# A nanobody along a strand of the prefoldin beta subunit

A tyrosine sits midway along an exposed strand of our target, the prefoldin beta subunit from Sordariomycetes, offering a binder both its backbone and its ring. Two helices lie beside it. Every effect on binding described here is a prediction from computed structures, with nothing measured.

Target: MAAPASDAQGKLQELTDQYTKLQQEQQTLIVSQQRLNAQKTENEGVKKQFEDLKDGETIYKLVGPVLLKQEKFEADSTVKGRLDFIDKEIESGRLEDEIKESNTKMDEIKDKIMATQTSAQPAQ

Starting nanobody: QVQLVESGGGLVQAGGSLRLSCAASGSTGGILEMGWYRQAPGKQRELVAAINNGGIKTYADSVKGRFTISRDNAKNTVYLQMNSLKPGDTAVYYCNLLQQLLPFVVSYWGQGTQVTVSS

Backbone model:
Amino acid sequence: MAAPASDAQGKLQELTDQYTKLQQEQQTLIVSQQRLNAQKTENEGVKKQFEDLKDGETIYKLVGPVLLKQEKFEADSTVKGRLDFIDKEIESGRLEDEIKESNTKMDEIKDKIMATQTSAQPAQ
Amino acid sequence: QVQLVESGGGLVQAGGSLRLSCAASGSTGGILEMGWYRQAPGKQRELVAAINNGGIKTYADSVKGRFTISRDNAKNTVYLQMNSLKPGDTAVYYCNLLQQLLPFVVSYWGQGTQVTVSS
Repeated sequence: MAAPASDAQGKLQELTDQYTKLQQEQQTLIVSQQRLNAQKTENEGVKKQFEDLKDGETIYKLVGPVLLKQEKFEADSTVKGRLDFIDKEIESGRLEDEIKESNTKMDEIKDKIMATQTSAQPAQ
Repeated sequence: QVQLVESGGGLVQAGGSLRLSCAASGSTGGILEMGWYRQAPGKQRELVAAINNGGIKTYADSVKGRFTISRDNAKNTVYLQMNSLKPGDTAVYYCNLLQQLLPFVVSYWGQGTQVTVSS
């Protein structure tokens, strides 16, 4: 059995490197998705708290070490702008699609690794 | 929404003591500071005592040594122990709470409790 073992070994290393890179990139996408969902929950909580504020209650915006008095309509606009941005990112489905695409690519590389391992290890 | 409910006010003779309580309820995450302010008729509302989330206490000069602020974090309740009361302490006492909702801070007030110190 003439084995192309050195060629297969180099190919396996290249495929393994590709798999690892995709795995790292996918982890970044998953973290980004988790952060986006957490930000949505936080901003929805702020919006809900603002809806029932009474006349005696004052909103300030923290800018560095300084509290600046804010009118309610300005604070509402800020929260709305943040939620609109977050909702557009979630509704686009871009992160979900990229994660699914990454899974597909990783599965294809895994199949190639298995196929290369089989041809590099002679049958017993 | 945060709600503040004060209790413990009333009529007391000069030299006497009262203990005020303020319980916070509702969406109380992110408390930065709780405190007591007072307002006598015809006067502006003034700080009496405050306690921040690090346990740092601040007192007006007119009450140092006589009043003690404390907090029960488990109950989101702040207390004001008022000793050696004077007629000049007569006022409506208001609870205040500062809540951090980044990037914002919101200030909340209770309805007030009357403290009257008779000579």

Numbering is sequential along each chain, not by an antibody scheme. The binder's CDR3 pairs with the target strand: P103, V105 and S107 form backbone hydrogen bonds with target L62, Y60 and T58, respectively. Each candidate is made from, and compared with, the best design so far, called the parent.

## The pocket and the paired strand

We begin with L101I/F104Q. Binder L101 rests against target Q49, while F104 fills a largely nonpolar pocket formed by target F50, I59, K61, A75, T78 and V79. The variant shows greatly reduced predicted binding. It has no reliable pose, but a polar amide is plausibly a poor substitute for a buried ring.

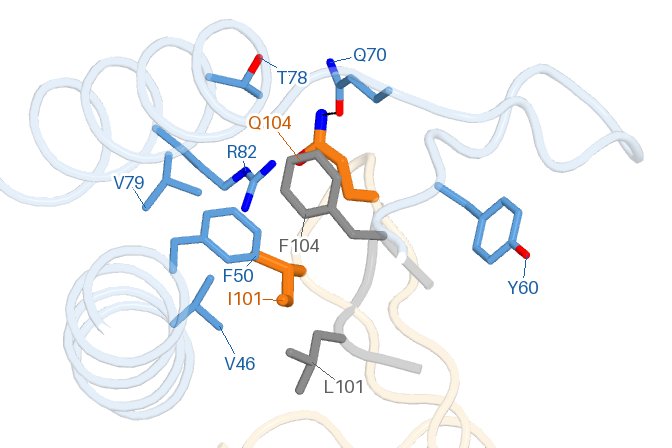
F104Q and L101I, with old side chains gray, new ones orange, and target residues including V46, F50 and V79 blue. Each close-up shows one of several predicted models, with close polar atoms joined by dashes; the text goes by what most predictions agree on, which may be fewer bonds.

In T28V/S107E, T28 has no persistent target contact, and S107 meets target T58 through its backbone. Introduced into the binder, the pair improves computed affinity, and this candidate becomes the parent. E107 keeps the backbone bond, lies against target Y60 and hydrogen-bonds to it, although binder P103 loses a contact with target R82. V28 stays uninvolved, which suggests that the longer polar side chain at 107 is what helps.

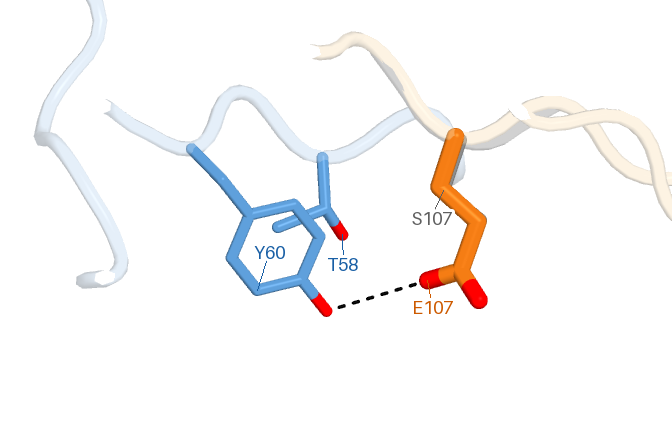
S107E beside target T58 and Y60.

S27G/V105F/E107D alters S27, which touches target Q49; V105, which touches target L67; and E107, on target Y60. One would expect this variant to bind more weakly than the parent. Its placement is uncertain. Phenylalanine may crowd the strand, or aspartate may be too short to lie along the tyrosine.

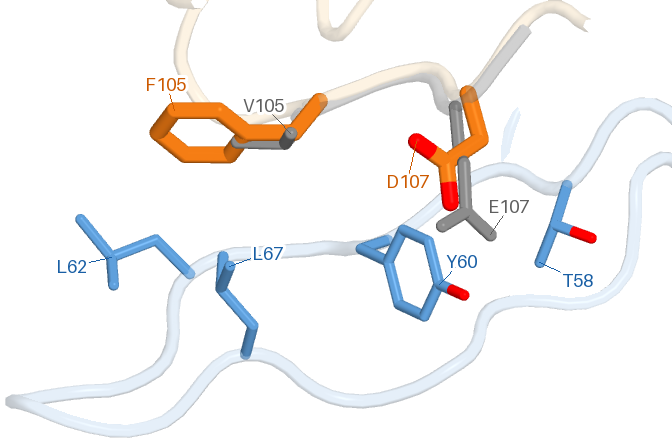
V105F and E107D with target T58, Y60, L62 and L67.

L101Y/F104Y puts tyrosines in place of L101, now against target V46 and Q49, and F104 in the pocket. With both, the binder likely ranks far below the parent. No dependable complex emerges. The pocket may not accept a hydroxyl, or a ring may be too bulky at 101.

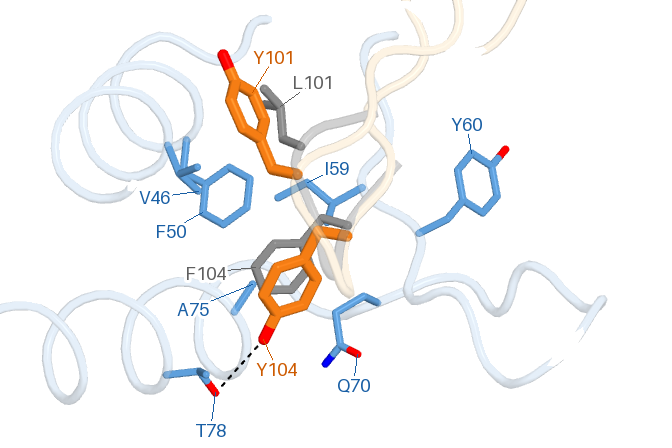
F104Y and L101Y near target V46, F50, I59 and A75.

F104I/Y108K replaces the pocket ring along with Y108, which lies on target L53 and E57. The variant shows reduced binding in the prediction, and its contacts cannot be assigned. Isoleucine is nonpolar but probably fills the pocket less well, while lysine lacks the flat face of tyrosine.

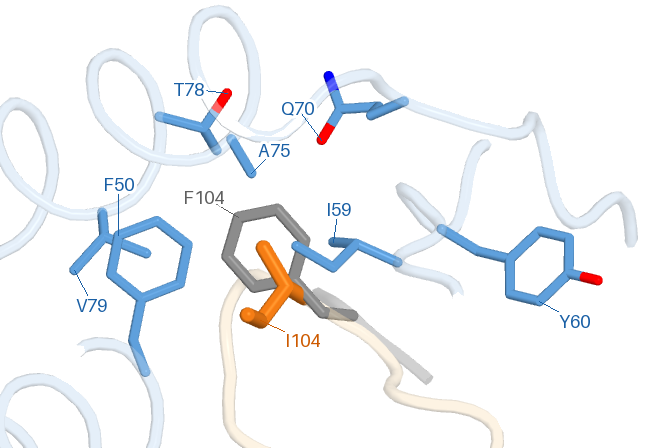
F104I among target F50, I59, A75 and V79.

L101N/E107V changes the leucine on target V46 and Q49 and the glutamate on target Y60. Together these replacements severely compromise modelled affinity. Without a trustworthy pose, we can only infer that asparagine gives up nonpolar contact and that valine lacks the reach and polarity of glutamate.

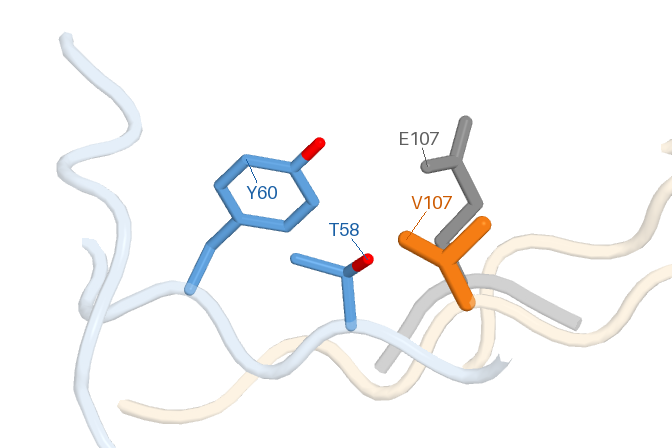
E107V laid onto the parent's pose, beside target T58 and Y60.

In S27Q/Q100M/E107I, the old residues respectively touch target Q49, graze target L62, and bond to target T58 and Y60. One would expect weaker binding than the parent's. Q27 and M100 keep their predecessors' contacts. I107 retains the backbone pairing and still leans on the tyrosine but cannot hydrogen-bond to it. A branched nonpolar residue may suit this spot poorly, though its effect is not isolated.

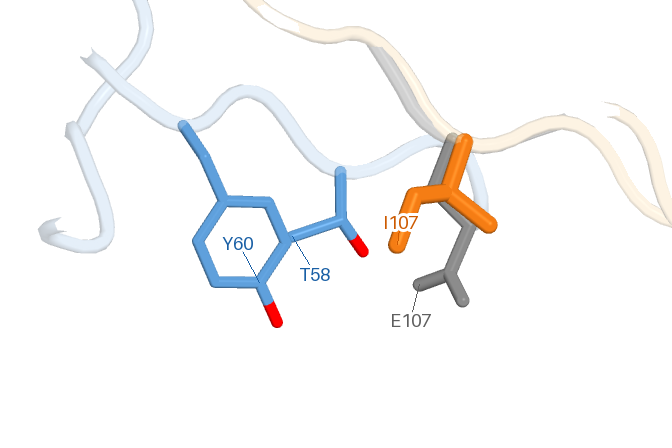
E107I next to target T58 and Y60.

S27G/L101I/V105L removes the serine side chain at target Q49 and reshapes the aliphatic residues on target V46, Q49 and L67. This binder likely ranks far below the parent. The modelling settles on no clear arrangement, so contacts do not explain the loss. Side-chain shape may matter as much as hydrophobicity.

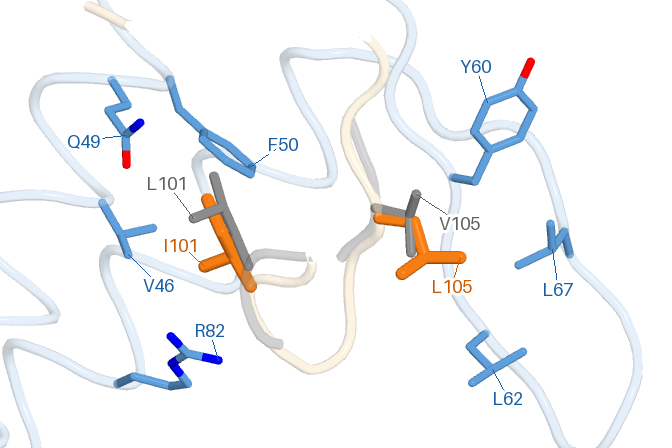
V105L and L101I with target V46, Q49, L62 and L67.

## The flanking helices

Q99L/F104D/Y108E replaces Q99, which hydrogen-bonds to target Q49, along with the ring in the pocket and the ring on target L53 and E57. The variant shows sharply reduced computed binding and has no credible pose. Burying aspartate would be costly, glutamate may repel target E57, and leucine cannot supply the side-chain hydrogen bond.

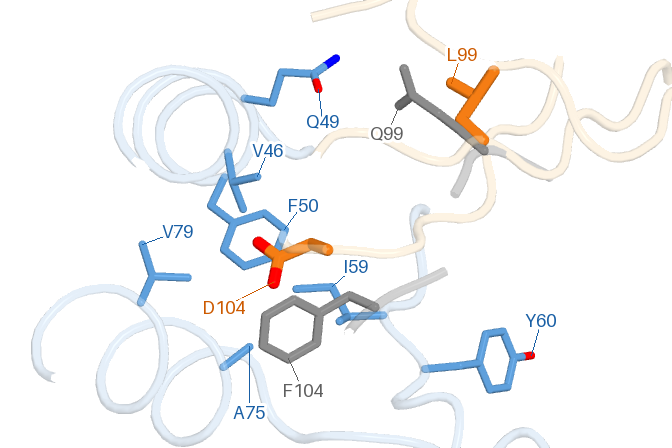
F104D and Q99L laid onto the parent's pose, near target Q49, F50 and I59.

In G29S/N53S/P103E, binder G29 and N53 make no lasting contact, and P103 pairs with the backbone of target L62. Introducing all three greatly improves predicted affinity, and they are carried forward in a new parent. E103 keeps the backbone pairing, rests against target K61 and forms a salt bridge with target R82. Its neighbor L102 gains contacts with target E42, N43 and V46. Neither serine engages the target, so an acid placed near two basic residues is the likeliest explanation, although P103E is not tested alone.

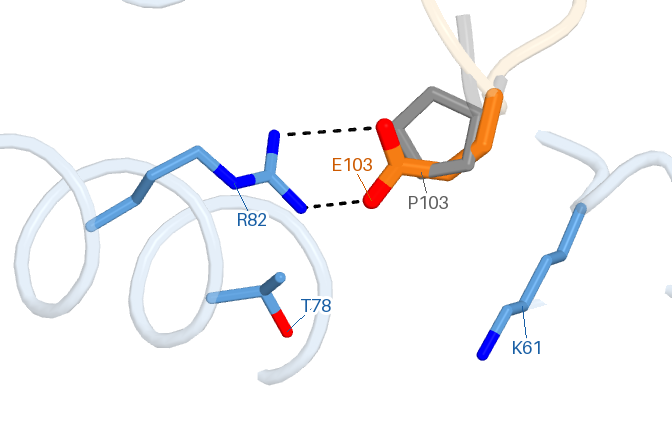
P103E with target K61, T78 and R82.

## The strand and its adjoining loop

V105E/E107S/Y108H changes the side chains lying on target L67, on Y60, and on L53 and E57. One would expect this variant to bind far more weakly than the parent. The backbone pairing survives, and E105 still touches target L67. However, S107 loses the tyrosine, and H108 hydrogen-bonds to target E57 while leaving L53. A charge pressed against leucine is a plausible cost.

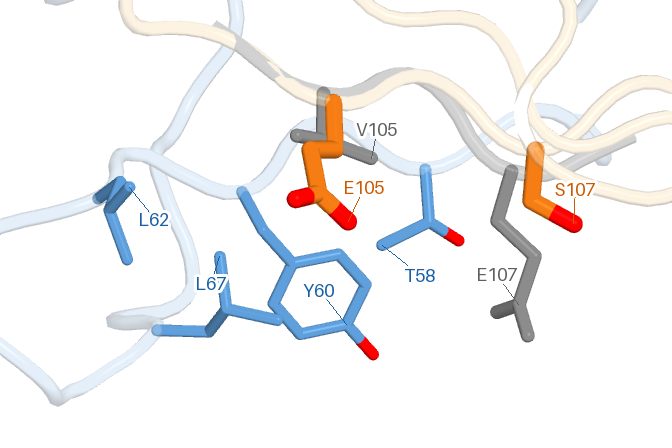
V105E and E107S along target T58, Y60, L62 and L67.

V106L/Y108H replaces two residues that share target L53, with Y108 also touching target E57. This binder likely ranks alongside the parent, which is retained. L106 spreads across target Q49, F50 and L53, while H108 keeps only E57. Elsewhere, binder W109 gains a hydrogen bond to target E57 and binder Q99 loses its bond to target Q49. Gains and losses may cancel.

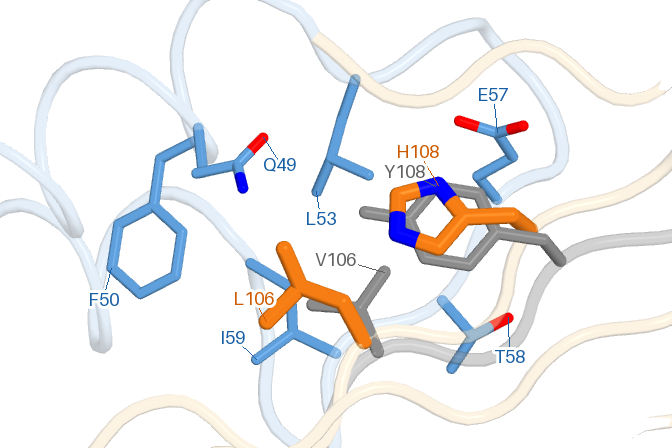
V106L and Y108H near target Q49, F50, L53 and E57.

N52D/E107R alters binder N52, which has no steady partner, and reverses the charge beside target Y60. The pair leaves modelled affinity about the same, and the parent stays. R107 holds the backbone bond to target T58 but loses the tyrosine contacts, and the new aspartate makes no regular contact. Thus neither negative charge at 107 nor its bond to the tyrosine seems essential. Length and polarity, which glutamate and arginine share, may matter more.

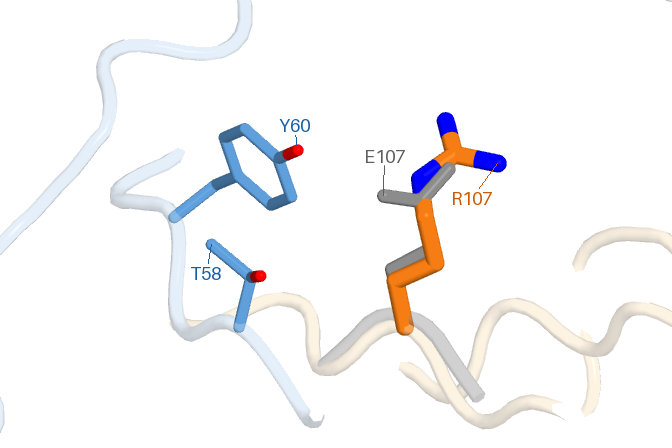
E107R beside target T58 and Y60.

## The pocket and its rim

S27R/F104L replaces S27, hydrogen-bonded to target Q49, and F104, now surrounded by target F50, I59, Q70, A75, T78 and V79. The variant shows reduced predicted binding. R27 touches target K48 and Q49 and forms a salt bridge with target D52, but L104 reaches only target F50 and A75. An underfilled pocket probably outweighs the new charge pair.

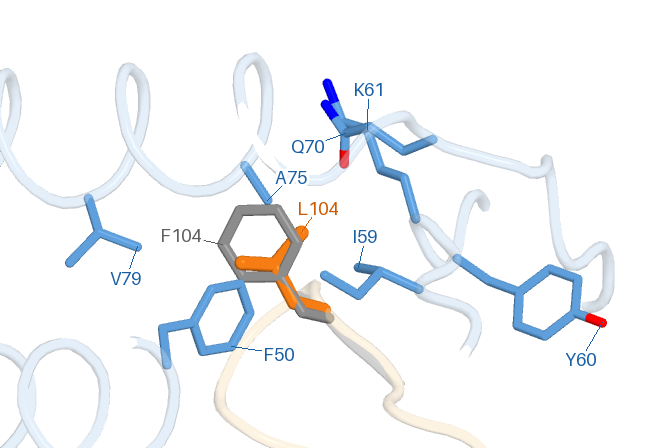
F104L among target F50, I59, Q70, A75 and V79.

L101Q/F104N substitutes amides for the leucine on target V46 and Q49 and for the pocket phenylalanine. The resulting affinity is predicted to be badly compromised. No pose is reliable enough to interpret, but both replacements presumably sacrifice nonpolar burial.

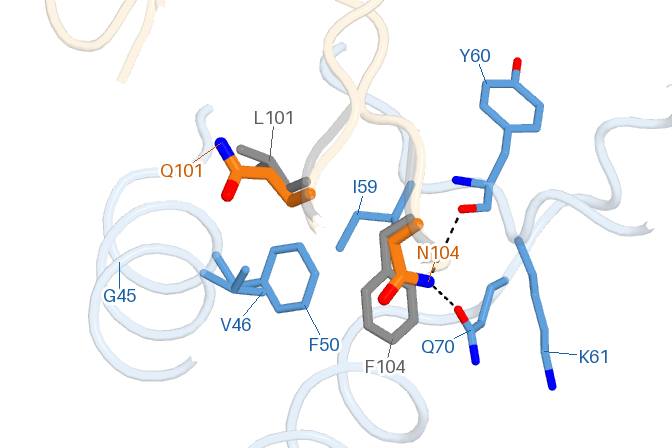
F104N and L101Q near target V46, F50, I59 and Q70.

## The interface as a whole

The best design is T28V/G29S/N53S/P103E/S107E. It is predicted to bind far better than the starting nanobody, with moderate confidence in its modelled interface.

Final sequence: QVQLVESGGGLVQAGGSLRLSCAASGSVSGILEMGWYRQAPGKQRELVAAINSGGIKTYADSVKGRFTISRDNAKNTVYLQMNSLKPGDTAVYYCNLLQQLLEFVVEYWGQGTQVTVSS

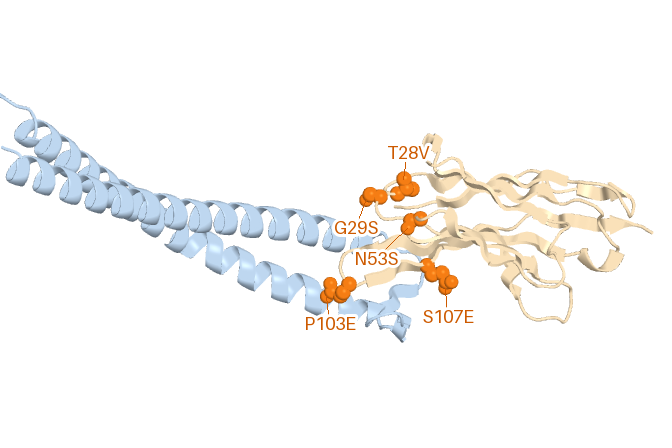
The final complex, with the target pale blue, the binder pale orange, and side chains that differ from the start as orange spheres.

The predictions favor a CDR3 whose positions 103, 105 and 107 pair with the target strand's backbone. They favor glutamate at 103, facing target K61 and R82, and phenylalanine at 104 to fill the pocket. Leucines at 101 and 102 cover the helix around target V46, and a compact valine at 105 meets target L67. Position 107 appears to suit a long polar residue of either charge, while leucine at 106 and histidine at 108 are tolerated together.

The predictions argue against smaller or more polar residues at 104, bulk or charge at 105, and replacing L101. Every candidate with such a change is predicted to bind worse, but each carries other replacements too, so these preferences remain inferences.